# Swapping side chains on a minibinder against an actinomycete restriction endonuclease

The surface covered by the binder was a largely hydrophobic stretch formed by the target's N-terminal helices and a neighbouring strand and loop, with charged side chains and exposed backbone around it. The target was a restriction endonuclease from Actinomycetes, and the binder was a 91-residue helical minibinder that met it mainly through helices 1 and 4. However plausible they look, the structures and binding effects described here were all computed rather than measured.

Target sequence: MSREDFVREVEAAIGELKASYRGNASESDLYEATLFVLCVDAAKRAGGRVLLTHDGRNAIQQLSFRRSPGNLWLGEFTYALVNFPSTSKQLEVHLGAYVASGSSKVAHECDVAILDHEEAERSRQGQVHPRARGLIAVIEAKLYATSPSLGVGRGFLGLAQELGPKRCSLVFPSGGSDNILALIAKRDSQAYDRLLPGRDSIGTMREHLVKAISNWKHVR

Starting binder: DDDLFKLILRIFAEIFIQFIAEKKSTKKKLRKQLNDIMKNGFDKEGVIKFLKNMYNAAPSPFQKALIKELIYLLAIDSDDTKEIEDYIESN

A model of the two together, with the target as the first chain:
């Protein structure tokens, strides 16, 4: 089967998703798992050693993930703690987190977030949401059977302004988001359509994340 | 590489077992298979069979498509790709 045939098969499956999308969060769950894995992969490629944990110390036997964003200080949910042997720095990859804007103080829902470990510890100890200043990257995912509305793009730009445009990426498994890509292309944020395992865009986004992590790793 | 492979598989499988598999018996079967894979080291055929079981249990075409992409991603060389295609087509 050619790569093009496989792409058409996935796009057809996404089209069928339209009928079931309205109340079916399980498609979003699996796609967000893809994005979580992408972030962990990027952190490993940046030289990190990964521990899947609930408590920052112990590896866990059975993983437990959030379906919706939650408070870092509540529950026993899995995140990836990544240690960089060449530095004293650590980061955390979370599936579903709130992050507070530095300007408005409003907490924003993030599908996948990469956080400085010290900021995440501050959040847990103080029972406050992590701040955007400790955010390394955020990925927002939108699943659509057809081209998403331009309002999706505008909503993302609002989020990006609140959390830091260079940290924020908007992603789609589907194609046909050209208007949104054009809207975002003139700004500091990133947008990727056709973002699926094995596609060229996955490699491009991984390189972006590796660079973001590497830049963060080398800051005082 | 093997550590990343196990991380990818473990994360995808756990999300699938927790949120996507519908029948209690299917969840139990898949969890046993996953635990065996993580304990006993990677047997490529065992991993492919596990992923095929996830594919068959997925209720939506989009989820099936993502699992199929994961199967291709985990099969790195041409022999693995052919083996994957044969397993998929035998279904």
């Amino acid at each position: 089967m050619s790569r093009e045939d496989f792409v058409r098969e996935v796009e057809a499956a996404i089209g069928e998703l339209k009928a079931s999308y309205r109340g079916n969060a399980s498609e979003s769950d699996l796609y967000e798992a893809t994005l979580f894995v992408l972030c962990v992969d990027a952190a490993k490629r940046a030289g990190g050693r990964v521990l899947l944990t609930h408590d920052g110390r112990n590896a866990i036997q059975q993983l437990s993930f959030r379906r919706s964003p939650g408070n870092l200080w509540l529950g026993e949910f899995t995140y990836a703690l990544v240690n960089f042997p060449s530095t004293s720095k650590q980061l955390e990859v979370h599936l579903g987190a709130y992050v507070a804007s530095g300007s408005s103080k409003v907490a924003h829902e993030c599908d996948v977030a990469i956080l400085d470990h010290e900021e995440a510890e501050r959040s847990r100890q103080g029972q406050v949401h992590p701040r955007a200043r400790g955010l390394i990257a955020v990925i927002e995912a939108k699943l659509y059977a057809t081209s998403p509305s331009l309002g999706v793009g505008r909503g993302f730009l609002g989020l990006a302004q609140e959390l830091g445009p260079k940290r924020c990426s908007l992603v789609f498994p589907s194609g046909g988001s050209d208007n949104i890509l054009a809207l975002i292309a003139k700004r500091d944020s990133q947008a990727y359509d056709r973002l699926l395992p094995g596609r060229d865009s996955i490699g491009t986004m991984r390189e972006h994340l590796v660079k973001a992590i590497s830049n963060w790793k080398h800051v005082r | 590489d093997d550590d990343l492979f196990k991380l990818i598989l473990r994360i995808f499988a756990e999300i699938f077992i927790q949120f996507i598999a519908e029948k209690k018996s299917t969840k139990k079967k898949l969890r046993k298979q996953l635990n065996d894979i993580m304990k006993n080291g990677f047997d490529k055929e065992g991993v492919i069979k596990f992923l095929k079981n996830m594919y068959n249990a997925a209720p939506s075409p989009f989820q099936k498509a993502l699992i199929k992409e994961l199967i291709y991603l985990l099969a790195i060389d041409s022999d693995d790709t052919k083996e994957i295609e044969d397993y998929i087509e035998s279904n």

Each mutant was made by swapping residues in the parent, meaning the best binder design up to that point.

## 1. I15→V

With I15→V installed, the design was predicted to be a superior binder. This helix 1 position lay against target D29, L30, A33 and F65, and valine kept all of those partners despite having one carbon fewer. Elsewhere, binder E69 reached target V10 and binder Y72 reached target R3, although binder E89 came near the like-charged target E9. The smaller side chain may have let the binder seat more comfortably. This mutant became the parent.

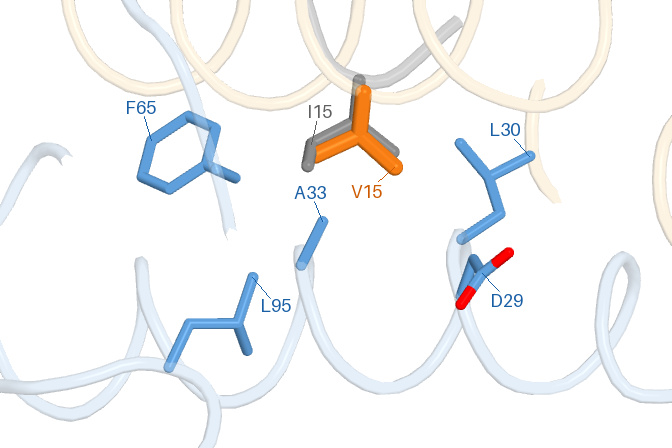
I15→V beside target D29, L30, A33 and F65, with the old side chain in gray, the new one in orange and target residues in blue. Dashes in these pictures mark polar contacts in a single prediction; the discussion ignores those that don't recur across predictions.

## 2. R10→F and I11→Y

The mutant carrying R10→F and I11→Y seemed, by prediction, to bind far less strongly than the parent. It could not be placed reliably on the target. In the parent's helix 1, R10 hydrogen-bonded to the backbone of target I60 and Q61, while I11 nestled among target F36, V37, L52 and F65. A phenylalanine side chain cannot make those bonds, and tyrosine may have overfilled the pocket, but the two effects were not separated.

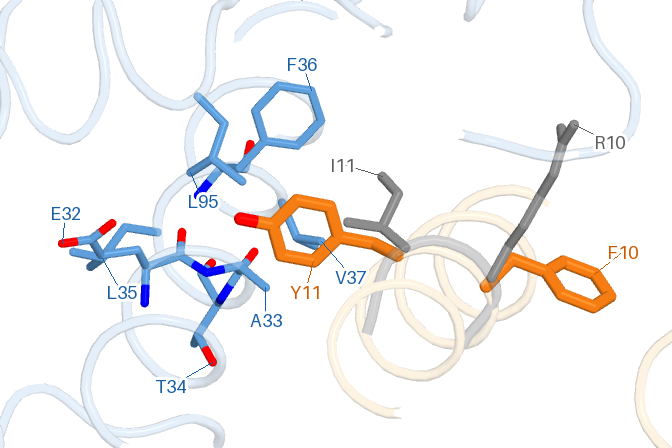
I11→Y and R10→F laid onto the parent's pose, near target A33, F36 and V37.

## 3. R31→Y

Mutant R31→Y behaved as a compromised binder in the prediction. From helix 2, both side chains rested against target Q62. Nearby, a hydrogen bond to the backbone of target L63 passed from binder Q18 to binder E14. Flexible arginine may have suited this polar edge better, but the contacts did not clearly explain the loss.

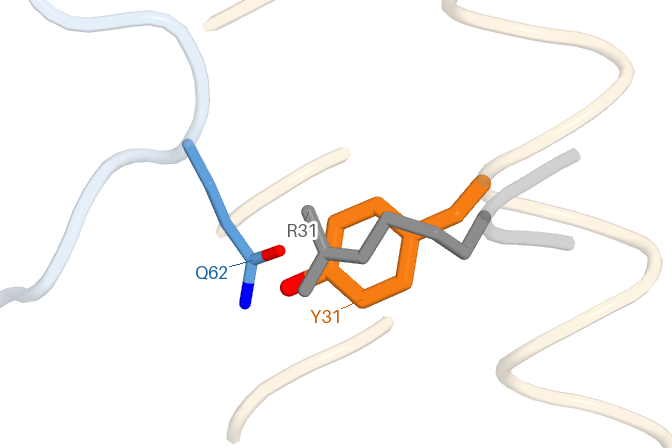
R31→Y next to target Q62.

## 4. S60→D and K68→Y

For S60→D with K68→Y, the computed verdict was that binding worsened. Binder S60, in the loop before helix 4, had hydrogen-bonded to target E27, and aspartate put a negative charge beside that glutamate instead. On helix 4, tyrosine kept the contact of K68 with target F6 but gave up its salt bridge to target E9. Both swaps seemed a poorer match for the target's acidic residues, and either could have been responsible.

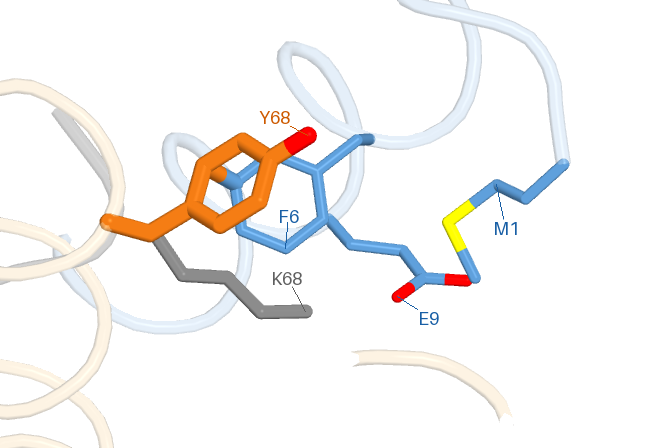
K68→Y with target M1, F6 and E9.

## 5. F19→I

When F19→I was introduced, the prediction was a severe impairment of binding. Late in helix 1, the F19 ring had spread across target D29, F65, R66 and R67. Isoleucine reached only D29 and R67, and the backbone hydrogen bond to R67 disappeared. Binder P61 also lost touch with target A13. This lone swap suggested that the target loop needed the reach and flat face of a ring, beyond simple hydrophobicity.

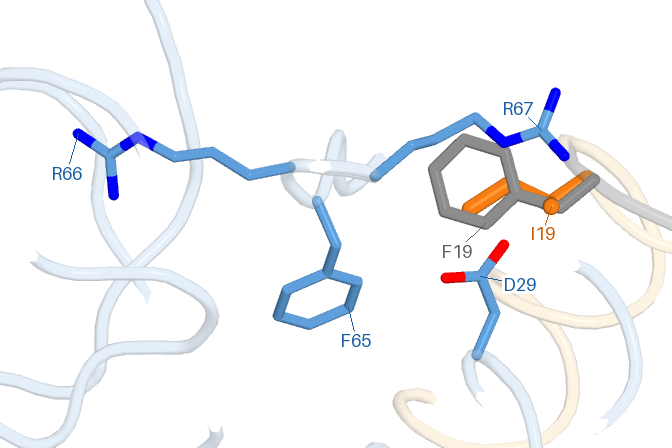
F19→I against target D29, F65, R66 and R67.

## 6. F12→E and Q63→K

Together, F12→E and Q63→K were predicted to be highly unfavorable for binding. No dependable bound arrangement emerged. In the parent, F12 on helix 1 and Q63 on helix 4 both touched target L30, and Q63 also hydrogen-bonded to target S26. Placing charges around a leucine was probably costly, and lysine cannot both donate and accept hydrogen bonds through its side chain as glutamine does.

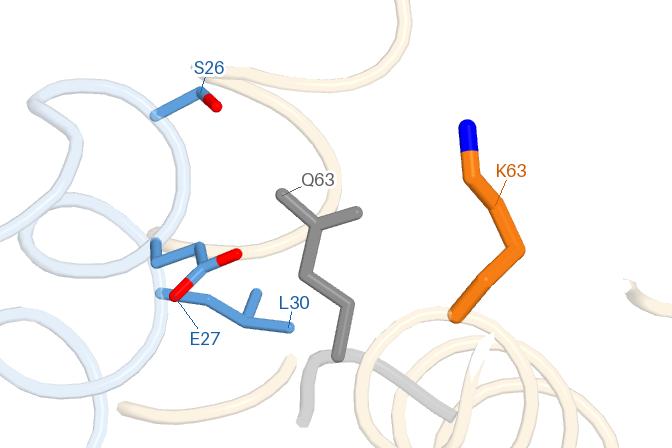
Q63→K overlaid on the parent's pose, with target S26, E27 and L30.

## 7. R10→Y and E85→D

With R10→Y and E85→D in place, the design was modelled as an inferior binder. Tyrosine lay against target L52, I60 and L63 and bonded to the L63 backbone, but arginine's bonds to target I60 and Q61 were gone. Binder Q18 also lost its bond to target F65, and binder R31 left target Q62. On helix 5, D85 touched target M1, which E85 had only grazed. The altered grip on the target loop was a plausible cause, though neither swap was tested alone.

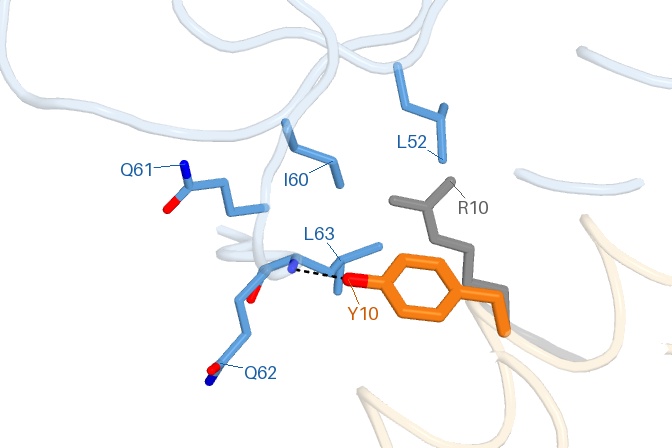
R10→Y among target L52, I60, Q61, Q62 and L63.

## 8. F12→L, V15→I and F62→Q

The mutant combining F12→L, V15→I and F62→Q appeared in the model to bind less strongly than the parent. Near the start of helix 4, F62 had filled a mostly hydrophobic pocket lined by target I14, L17, E27, Y31, L143 and P173, whereas glutamine only brushed target S20, R22 and E27. Binder L12 made no lasting contact, and I15, a return to the starting residue, missed target L30. Emptying the pocket probably hurt, but the helix 1 swaps could have contributed too.

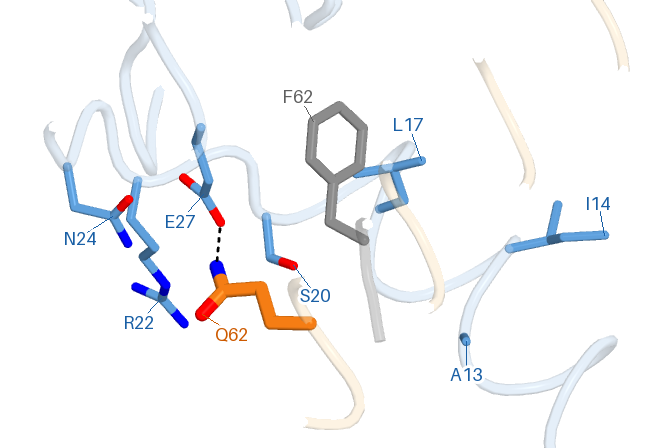
F62→Q with target I14, L17, S20, R22 and E27.

## 9. Q18→W and F19→E

The mutant with Q18→W and F19→E behaved computationally as a badly compromised binder. Its position on the target was uncertain. In the parent's helix 1, Q18 had hydrogen-bonded to the backbone of target L63 and F65, a role that bulky tryptophan was unlikely to fill. Glutamate at binder position 19 removed the ring, as mutant 5 had done, and would have brought a like charge toward target D29.

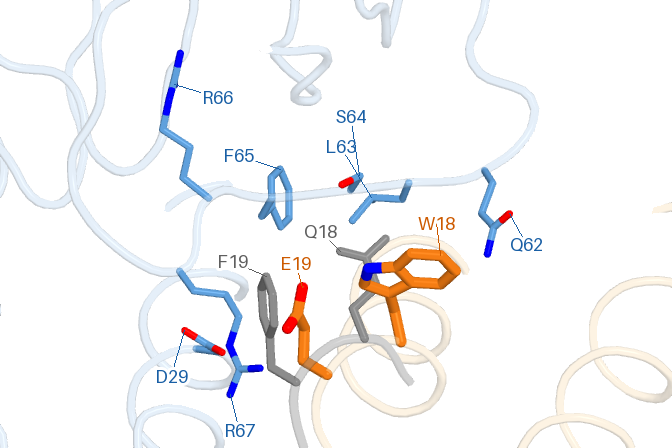
Q18→W and F19→E with target D29 and the loop from Q62 to R67.

## 10. E14→N, S25→E and I76→L

For E14→N, S25→E and I76→L together, the predicted verdict was that binding improved. On helix 1, asparagine kept glutamate's packing against target L63 and F65 and added a hydrogen bond to the L63 backbone, which binder Q18 gave up. Binder M38 also came to rest on target Q61. Neither position 25 on helix 2 nor position 76 on helix 4 held a stable target contact, before or after. A neutral amide may have suited the exposed backbone better than a carboxylate, but no one swap could take the credit. All three passed into the new parent.

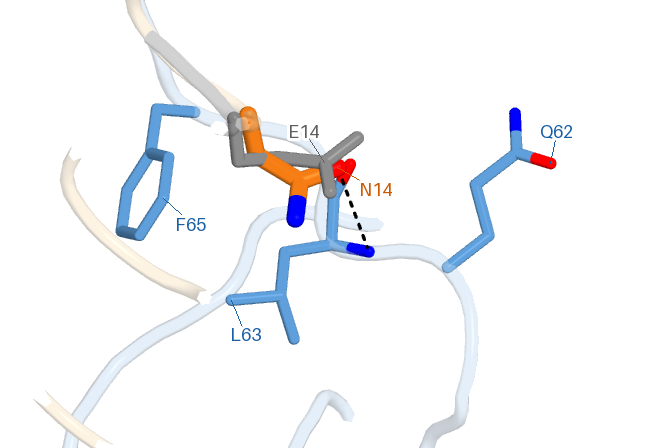
E14→N beside target Q62, L63 and F65.

## 11. L7→R and Y72→F

Once L7→R and Y72→F were introduced, binding was expected to be greatly impaired. The complex had no trustworthy arrangement. Early in helix 1, L7 had leaned on target K44, V50 and L52, so arginine would have set a positive charge on a greasy patch beside a lysine. On helix 4, Y72 had touched target R3 and F6, and its swap removed only a hydroxyl. Arginine was the harsher change chemically, although its effect was not isolated.

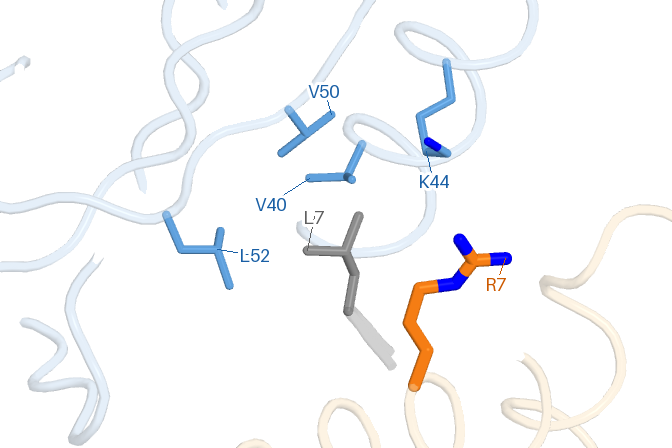
L7→R placed on the parent's pose, with target V40, K44, V50 and L52.

## 12. R10→H

R10→H was computed to be very unfavorable for binding. Histidine still touched target L63 and bonded to the backbone of target Q61, but the bond to target I60 was lost. Binder N14 slipped off target F65, and binder M38 off target Q61. Arginine's length and multiple donor groups probably let it span the loop backbone, which also fitted the poor predictions for mutants bearing phenylalanine or tyrosine here.

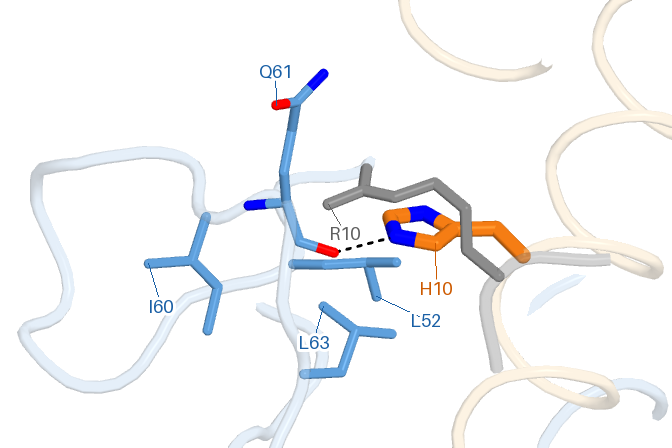
R10→H with target L52, I60, Q61 and L63.

## 13. L4→K and V15→L

With L4→K and V15→L installed, the design was predicted to be a far inferior binder. No convincing binding mode was found. At the start of helix 1, L4 had lain across target D41 and K44, where lysine would have met both an opposite and a like charge. Leucine at binder position 15 may have crowded the site around target A33 and F65, in keeping with the earlier advantage of valine over isoleucine. The share due to each swap remained unknown.

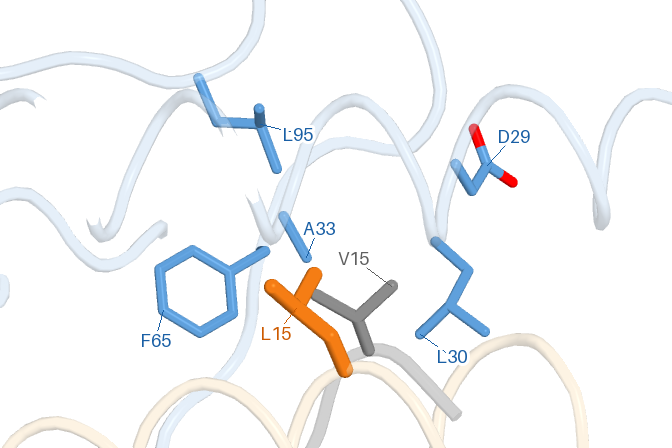
V15→L among target D29, L30, A33 and F65.

## 14. F12→E and M38→F

It seemed from the prediction that the mutant with F12→E and M38→F bound much less strongly than the parent. Binder F12 had covered target L30 and A33, but glutamate scarcely reached L30. On helix 2, F38 failed to keep methionine's contact with target Q61. Binder R10 also lost its bond to that residue, and binder N14 and E69 lost packing. Both mutants containing F12→E fared very badly, hinting that this nonpolar patch disfavored an acid, though each carried a second swap.

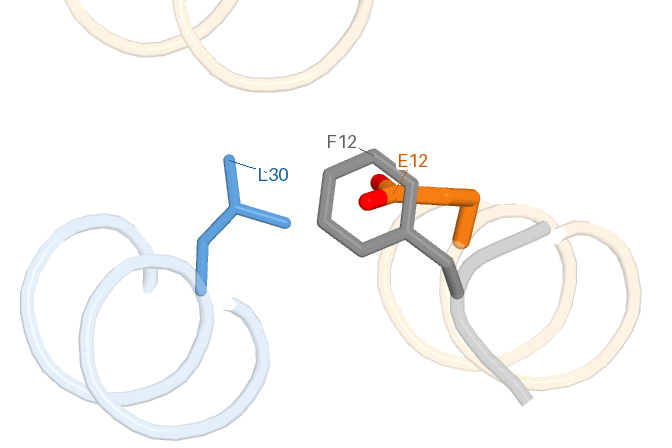
F12→E next to target L30, with the parent laid onto the mutant's pose.

## 15. I11→V and T81→D

The mutant with I11→V and T81→D behaved as an improved binder in the model. Valine retained target F36, V37 and F65 and picked up target A33, while binder L7 gained target V40. Position 81 on helix 5 had no persistent target contact with either side chain. As at position 15, trimming isoleucine may have let helix 1 settle more snugly, though an indirect contribution from D81 could not be excluded. This mutant became the parent.

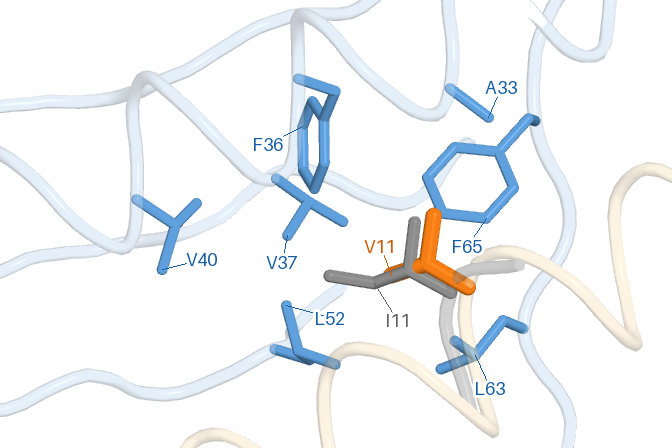
I11→V with target A33, F36, V37, V40 and F65.

## 16. R10→E and V15→S

For R10→E with V15→S, the modelled verdict was that binding worsened sharply. The mutant had no well-defined placement on the target. Glutamate could not donate the hydrogen bonds that arginine had made to the backbone of target I60 and Q61, and serine would have offered little nonpolar surface to target L30, A33 and F65. Either change might have sufficed, and the parent was kept.

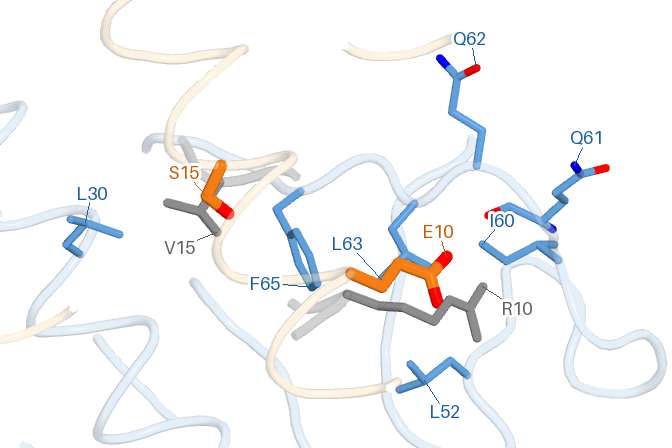
R10→E and V15→S superimposed on the parent's pose, with target L30, I60, Q61, L63 and F65.

## The resulting design

Mutant 15 was the best design overall and was predicted to bind far better than the starting one. It carried I11→V, E14→N, I15→V, S25→E, I76→L and T81→D.

Final binder: DDDLFKLILRVFANVFIQFIAEKKETKKKLRKQLNDIMKNGFDKEGVIKFLKNMYNAAPSPFQKALIKELIYLLALDSDDDKEIEDYIESN

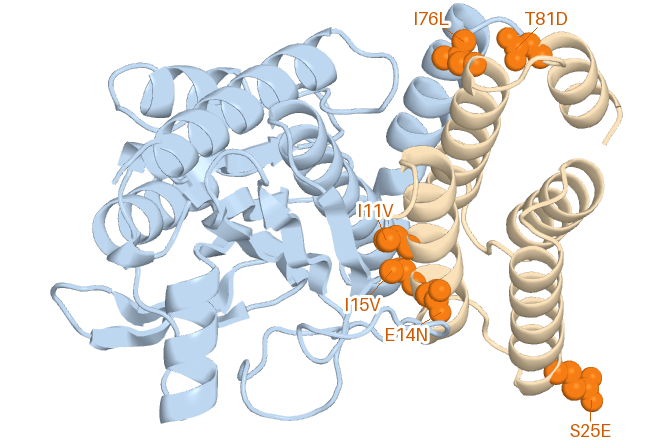
The whole final complex, with the target in pale blue, the binder in pale orange and the side chains that differ from the start as orange spheres.

## What the target wanted from a binder

The predictions favored a closely fitted hydrophobic face on binder helix 1. Valines at positions 11 and 15 sat over target A33 and F65, supported by the larger nonpolar L4, L7 and F12. Along the target loop from I60 to R67, the preferred binder residues were arginine at 10 for backbone hydrogen bonds, amides at 14 and 18, an aromatic ring at 19 and arginine at 31. The evidence was most direct for R10, V15, F19 and R31, whose positions were each changed alone.

Around helix 4, where the evidence came from combined swaps, the predictions favored keeping binder F62 in its hydrophobic pocket, neutral hydrogen-bonding side chains at 60 and 63 facing target E27 and S26, and a positive charge at 68 opposite target E9.

The features to avoid, judging by the poorer predictions, were extra bulk at binder positions 11 and 15, charges on the nonpolar face, acids beside target E27 or D29, loss of the rings at 12, 19 or 62, and every replacement tried for R10.